A phenylalanine set on a helix, among basic and amide side chains, is the most distinctive residue of this site on the large ribosomal subunit protein uL29 from Pseudomonadota. The binder is an antibody Fv. All structures and binding outcomes here come from computation rather than experiment.

Target sequence: MKASDLREKAVAELEQELVALRKEQFNLRMQMGSGQGVRPHLFNEARKNIARVKTVIAEKQQASKAS

Starting binder: VH: QVQLVQSGAEVKKPGSSVKVSCKASGGNFAEEFVMNSWVRQAPGQGLEWMGGIVPSDGTTNYAQKFQGRVTITADESTSTAYMELSSLRSEDTAVYYCARGTYENFFHVWGQGTTVTVSS VL: DIQMTQSPSSVSTSVGDRVTITCRASQDISDELAWYQQKPGKAPKLLIYDADTLQSGVPSRFSGSGSGTDFTLTISTLQPEDFATYYCQQVLSLPFTFGGGTKVDIK

Folding the sequences together gives this model.
Amino acid sequence: MKASDLREKAVAELEQELVALRKEQFNLRMQMGSGQGVRPHLFNEARKNIARVKTVIAEKQQASKAS
Amino acid sequence: QVQLVQSGAEVKKPGSSVKVSCKASGGNFAEEFVMNSWVRQAPGQGLEWMGGIVPSDGTTNYAQKFQGRVTITADESTSTAYMELSSLRSEDTAVYYCARGTYENFFHVWGQGTTVTVSS
Amino acid sequence: DIQMTQSPSSVSTSVGDRVTITCRASQDISDELAWYQQKPGKAPKLLIYDADTLQSGVPSRFSGSGSGTDFTLTISTLQPEDFATYYCQQVLSLPFTFGGGTKVDIK
Repeated sequence: MKASDLREKAVAELEQELVALRKEQFNLRMQMGSGQGVRPHLFNEARKNIARVKTVIAEKQQASKAS
Repeated sequence: QVQLVQSGAEVKKPGSSVKVSCKASGGNFAEEFVMNSWVRQAPGQGLEWMGGIVPSDGTTNYAQKFQGRVTITADESTSTAYMELSSLRSEDTAVYYCARGTYENFFHVWGQGTTVTVSS
Repeated sequence: DIQMTQSPSSVSTSVGDRVTITCRASQDISDELAWYQQKPGKAPKLLIYDADTLQSGVPSRFSGSGSGTDFTLTISTLQPEDFATYYCQQVLSLPFTFGGGTKVDIK
């Protein structure tokens, strides 16, 4: 997931992406905590993607300064 | 809008068990909340996460310290979660809180706490 | 388990003062950190999640900052109702661990 691709999306779209990523991270966290499987690379990828999406949302909100 | 109401205070003897309930009311329970957690606080001490349950599929996770002594369950039909702690010791004397949250913050709403006192 | 080290353990201060509380994680937790306020006999109240996002209804004098391992809660102009104990918590991985708390008392 590239930041440049994310920057072409509207904030509302990015917020939907963030919800989906947080849900995936949550599911991976629960699987890892219960011993159902080890998927640390997928967990870390979800974490990185969440950070990218949050950064782009903050950039767009700063630029718009909507009230 | 969502409120968590816990069962009342309990006084227990060492070696016994306690089961605390946490009932959710108000708000959009199924769409907003994905995990119910239990956190305890011994007198004069900090907060300690014990475990949690995902009510939609029954998945549980427990802190290693409580593994084997704690059982967390949920009843979706009554919007109630339960925590049972067995083989009680005096160091289990604490206030037990339930908390619920969303994917963004897992500890958004807290119950009022249930004091459990373990004494002989 | 991820250890959360909170400092100071207590601070004696006056209304109107700026208060800074720090929290250090034993490993990188990105921004998966929350701050809570707790008054005696009450449940904790969420102030900040994702390290710097204010929970709805929390006064703007509260702010959070940090990422990775070092985090700060700041109360810019302390009010009488802010005398309480504050906790940080990592929510990256289970078990979700709390800092030891910082008691903010009147001088």

Numbering is sequential along each chain. H: and L: mark the binder's heavy and light chains, and target residues have no prefix. Initially, the heavy chain covers F26 and M30, while light-chain aspartates pair with R22, R47 and K54. Each mutant is compared with the parent, the best design so far.

## Mutant 1

For this binder, H:F33H in CDR-H1 is predicted to help binding. The phenylalanine has no stable contact, whereas histidine rests against K23 and F26 and hydrogen-bonds to N27. A polar ring probably suits this boundary between aromatic and polar surface. This mutant becomes the parent.

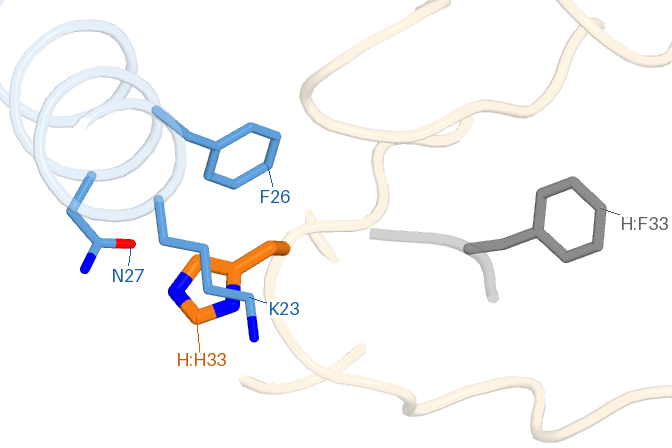
H:F33H near K23, F26 and N27, with the old binder overlaid on the new pose (old side chain gray, new orange, target blue). In every panel, a dashed line is a polar contact in that particular model; the text counts only contacts that most of the models share.

## Mutant 2

As far as binding goes, H:Y103F with L:D31N and L:L94E is predicted to be strongly detrimental. In CDR-H3, H:F103 keeps the tyrosine's contacts and adds V19. However, L:N31 gives up the salt bridge to K54, and L:E94 only grazes R29, where leucine packs. The light-chain losses are the likelier cause, and the parent stays.

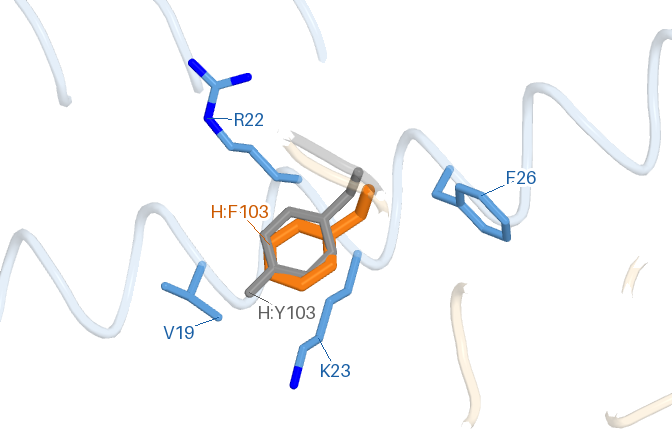
H:Y103F beside V19, R22, K23 and F26.

## Mutant 3

Introduced alone, H:Y103A gives a predicted affinity that is compromised. Alanine still meets R22 and F26 but loses K23, and H:T59 leaves M30. A methyl group seems too small to cover this stretch of helix, and the edit is dropped.

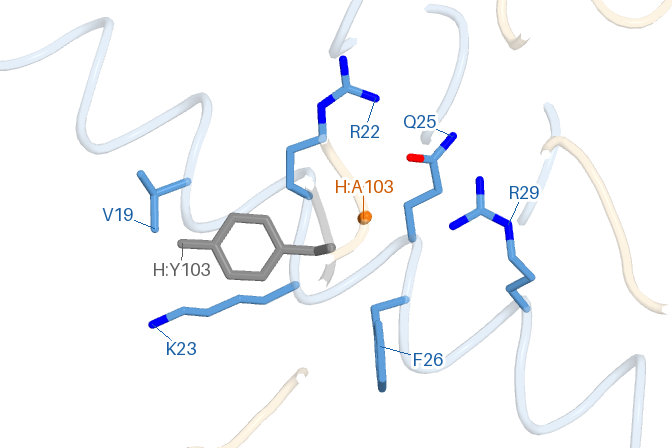
H:Y103A with V19, R22, K23, Q25, F26 and R29.

## Mutant 4

Once L:S30Y is introduced in CDR-L1, the modelled binder is neither tighter nor weaker. Tyrosine preserves serine's hydrogen bond to R47 and also packs against it, but L:L92 loses its own R47 contact. The changes may cancel, and the parent stands.

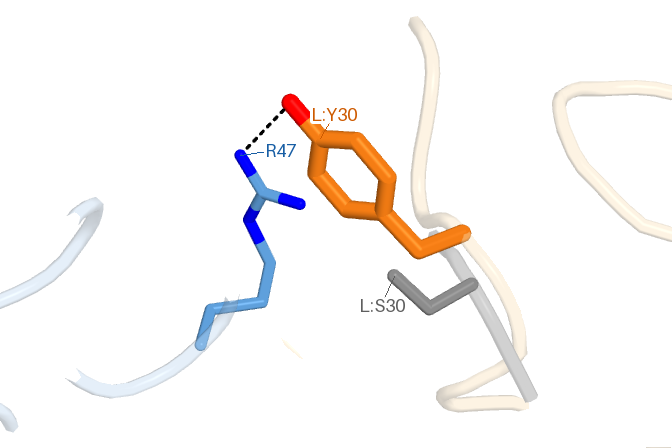
L:S30Y beside R47.

## Mutant 5

For this binder, H:M35F in CDR-H1 is predicted to be binding-neutral. Both side chains lie against F26 and M30, suggesting that either hydrophobic shape serves. Methionine is retained.

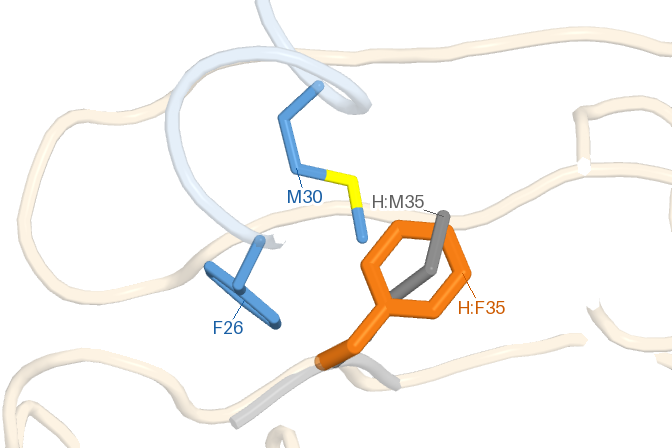
H:M35F with F26 and M30.

## Mutant 6

In terms of target binding, H:Y103L with L:I29L and L:S30T is computed to be neutral. H:L103 covers R22, K23 and F26 as tyrosine does, so a ring appears optional. L:L29 remains peripheral, and L:T30 loses the hydrogen bond to R47. New bonds from H:E104 to R22 and L:E32 to Q25 may compensate. The parent is unchanged.

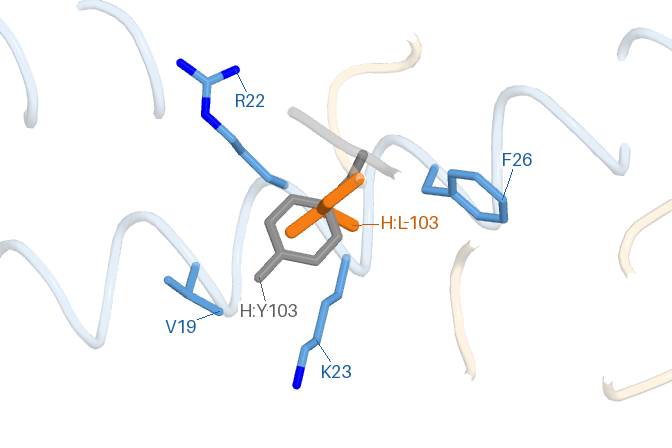
H:Y103L among V19, R22, K23 and F26.

## Mutant 7

Introduced together, H:H33F, H:M35A and H:Y103F give a predicted affinity that is conserved. H:F33 packs against K23, F26 and N27 but cannot make the hydrogen bond, and H:A35 loses M30. Added contacts from H:F103 to V19 and H:F106 to M30 may offset these losses. None of the edits is adopted.

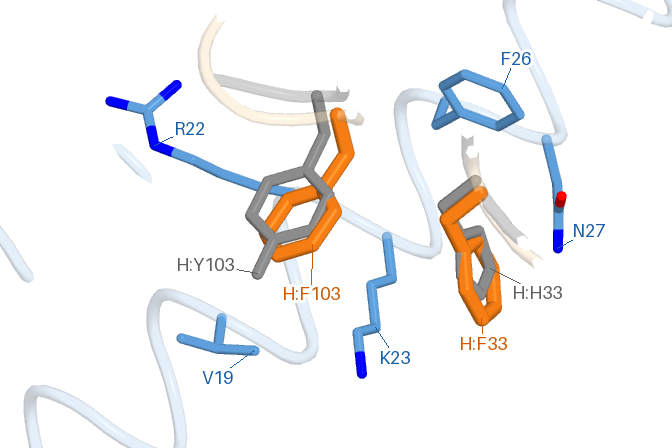
H:Y103F and H:H33F with V19, R22, K23, F26 and N27.

## Mutant 8

Once H:N61I is introduced in CDR-H2, the binder is expected to be about as tight as before. Asparagine hydrogen-bonds to the backbone of M30 and S34, while isoleucine simply packs against G33 and S34. Nonpolar contact apparently substitutes at this helix end. Asparagine stays.

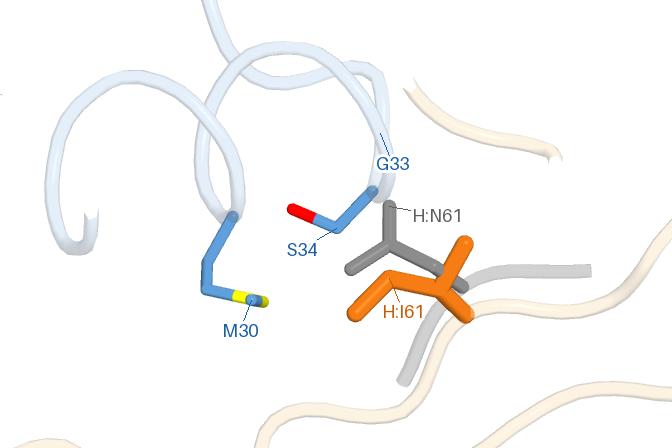
H:N61I near M30, G33 and S34.

## Mutant 9

For this binder, H:T59I with H:Y103F and L:S93L is predicted to help binding. In CDR-H2, H:I59 meets M30 with a greasier side chain than threonine, and H:F103 adds V19. In CDR-L3, leucine reaches F43, whereas serine only brushes R29. Each edit matches nonpolar surfaces, though none is tested alone. This mutant becomes the parent.

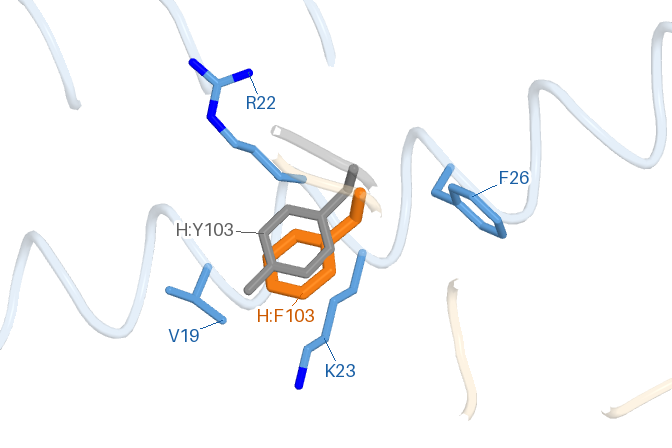
H:Y103F against V19, R22, K23 and F26.

## Mutant 10

As far as binding goes, the reversion H:H33F is predicted to be detrimental. Histidine's contacts with K23, F26 and N27 vanish, and H:I59 and H:F103 lose M30 and V19, respectively. Phenylalanine can settle here, as in mutant 7, but histidine's hydrogen bond probably seats the ring more reliably. Histidine is kept.

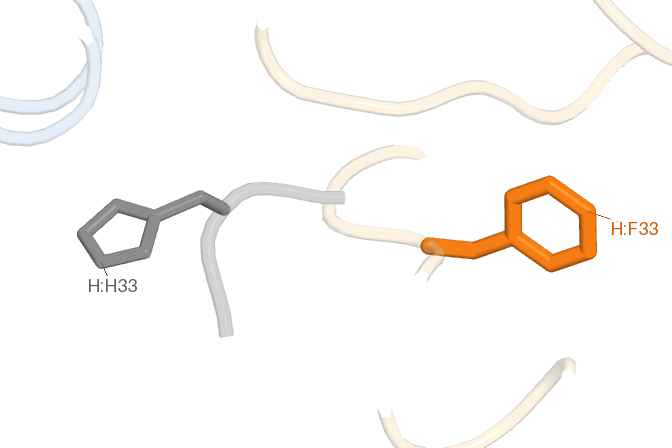
H:H33F with the old binder overlaid on the new pose and no target residue near enough to draw.

## Mutant 11

Introduced together, H:T102I, L:S30R and L:D31L give a predicted affinity that is severely compromised. The mutant cannot be placed on the target with confidence, so its contacts are unknown. In the parent, H:T102 only skims F26, L:S30 bonds to R47 and L:D31 pairs with K54. Adding positive charge and removing an acid beside this basic patch plausibly does the damage. The parent stands.

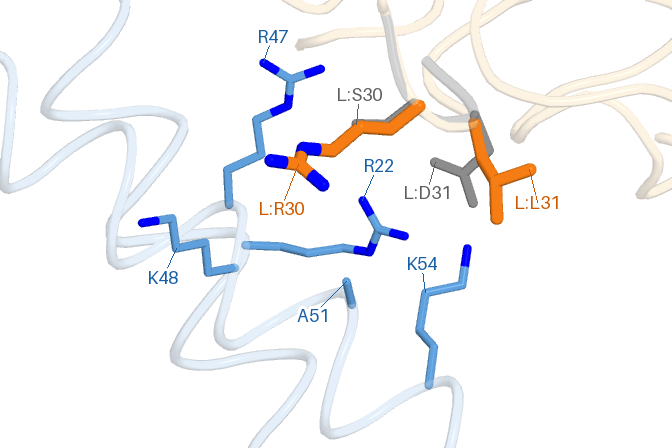
L:S30R and L:D31L overlaid on the parent's pose, near R22, R47, K48, A51 and K54.

## Mutant 12

Once H:M35F, H:I59Y and L:D50E are introduced, the modelled binder becomes weaker. H:F35 keeps M30 but loses F26, and L:E50 in CDR-L2 preserves the salt bridge to R22. H:Y59 holds M30 and bonds to the S34 backbone, while H:N61 loses its backbone hydrogen bonds. The bulky tyrosine may displace its neighbor, although no edit is isolated. All are discarded.

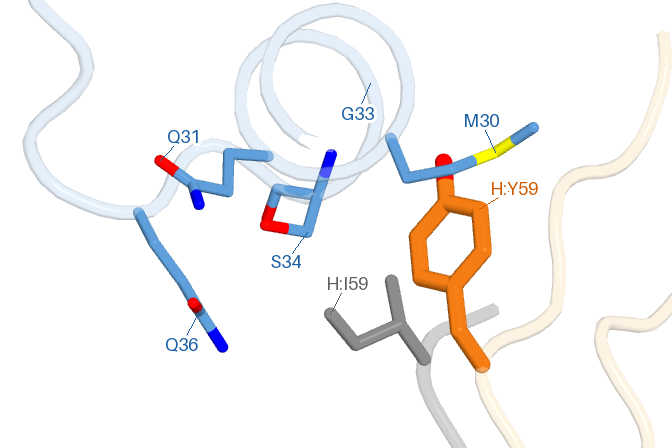
H:I59Y near M30, Q31, G33, S34 and Q36.

## Mutant 13

For this binder, H:G101F in CDR-H3 is predicted to be binding-neutral. Glycine has no lasting contact, and the new ring lands on F26. However, H:F103 and H:F106 both leave F26, and H:F103 also loses V19, so the ring seems to replace existing packing. The parent stays.

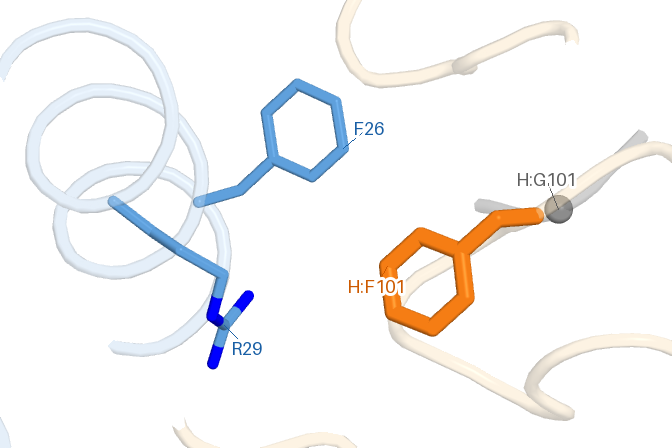
H:G101F with F26 and R29.

## Mutant 14

With respect to target binding, H:T60I in CDR-H2 is computed to be neutral. Either residue only brushes S34, so the position probably lies too far out to matter. Threonine remains.

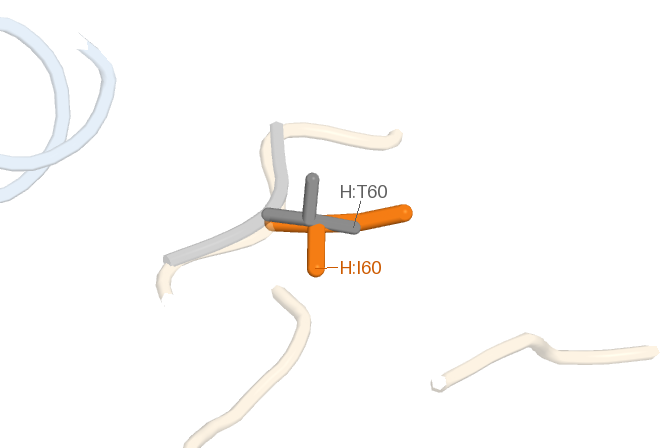
H:T60I, with no target residue close enough to draw.

## Mutant 15

Introduced together, H:F103W, L:D50P and L:F96L give a predicted affinity that is reduced. Tryptophan keeps the contacts of H:F103. Proline forfeits the salt bridge to R22, although L:D31 takes it up, and L:L96 in CDR-L3 loses the ring's packing against R29. The light-chain edits seem the likelier cause, and the parent is retained.

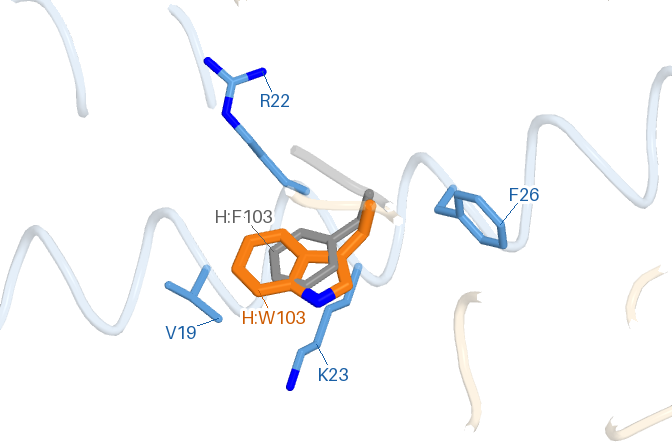
H:F103W beside V19, R22, K23 and F26.

## Mutant 16

Once H:I59K, L:S30T and L:L92F are introduced, the binder is expected to be weaker. Lysine abandons M30, threonine touches R47 without serine's hydrogen bond, and L:D28 loses its salt bridge to R47. In CDR-L3, L:F92 reproduces leucine's contacts with R29, F43 and R47. Poorer coverage of M30 and a looser hold on R47 may both contribute. The edits are dropped.

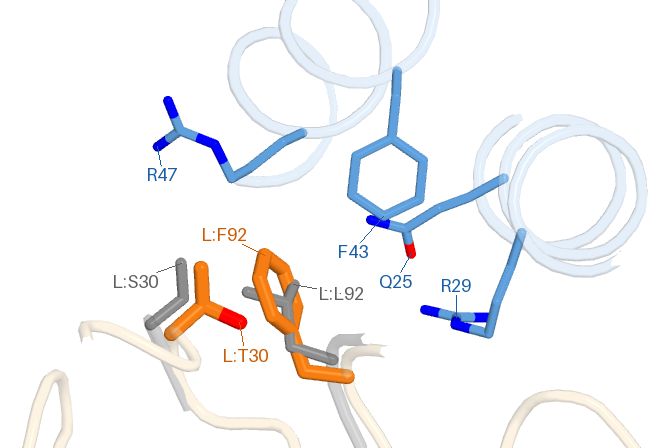
L:L92F and L:S30T with Q25, R29, F43 and R47.

## Mutant 17

For this binder, H:G101F with L:S30D and L:E32Y is predicted to help binding. H:F101 again takes over F26 from neighboring rings. L:D30 replaces serine's hydrogen bond to R47 with a salt bridge. L:Y32 packs against and hydrogen-bonds to Q25, which the glutamate only grazes. Since H:G101F alone is neutral, the CDR-L1 pair probably supplies the gain, in unknown shares. This mutant becomes the parent.

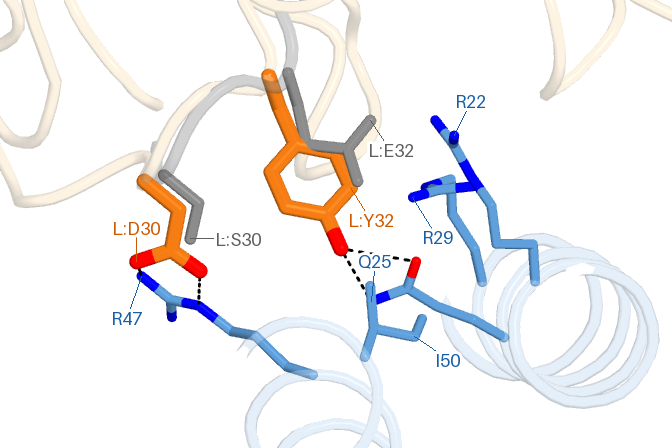
L:E32Y and L:S30D with R22, Q25, R29, R47 and I50.

## Final design

Mutant 17 is the best design overall, with a confidently modelled interface and predicted binding far better than the starting binder's. It carries H:F33H, H:T59I, H:G101F, H:Y103F, L:S30D, L:E32Y and L:S93L.

Final sequence: VH: QVQLVQSGAEVKKPGSSVKVSCKASGGNFAEEHVMNSWVRQAPGQGLEWMGGIVPSDGITNYAQKFQGRVTITADESTSTAYMELSSLRSEDTAVYYCARFTFENFFHVWGQGTTVTVSS VL: DIQMTQSPSSVSTSVGDRVTITCRASQDIDDYLAWYQQKPGKAPKLLIYDADTLQSGVPSRFSGSGSGTDFTLTISTLQPEDFATYYCQQVLLLPFTFGGGTKVDIK

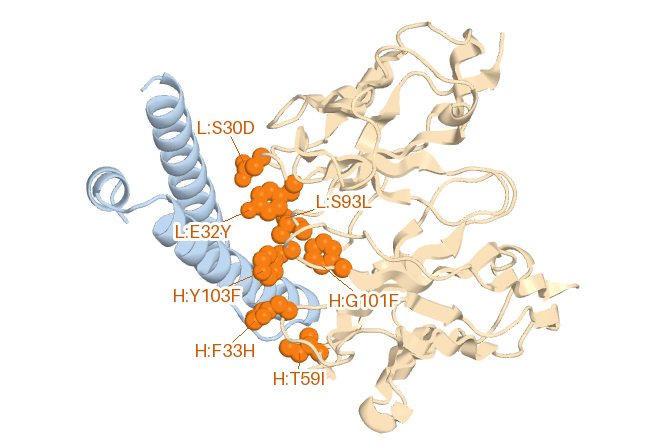
The final complex, with the target pale blue, the binder pale orange and side chains that differ from the start as orange spheres.

The predictions favor hydrophobic cover over F26 and M30, supplied by H:M35, H:V54, H:I59 and H:F101, with histidine at H:33 bonding to N27. H:103 suits a large hydrophobic side chain along R22 and K23. L:L92 and L:L93 cover F43, while L:L94 and L:F96 lie against R29.

Around this core, they favor acids facing the basic residues: L:D28 and L:D30 for R47, L:D31 for K54 and L:D50 for R22. L:Y32 provides a hydrogen-bonding ring for Q25.

They disfavor alanine at H:103 and, in most settings, phenylalanine at H:33. On the weaker evidence of combined edits, they also argue against removing those acids, placing arginine at L:30, putting charges at H:59 or L:94, and losing the ring at L:96. Extra bulk that merely displaces a neighbor's contact brings no predicted gain.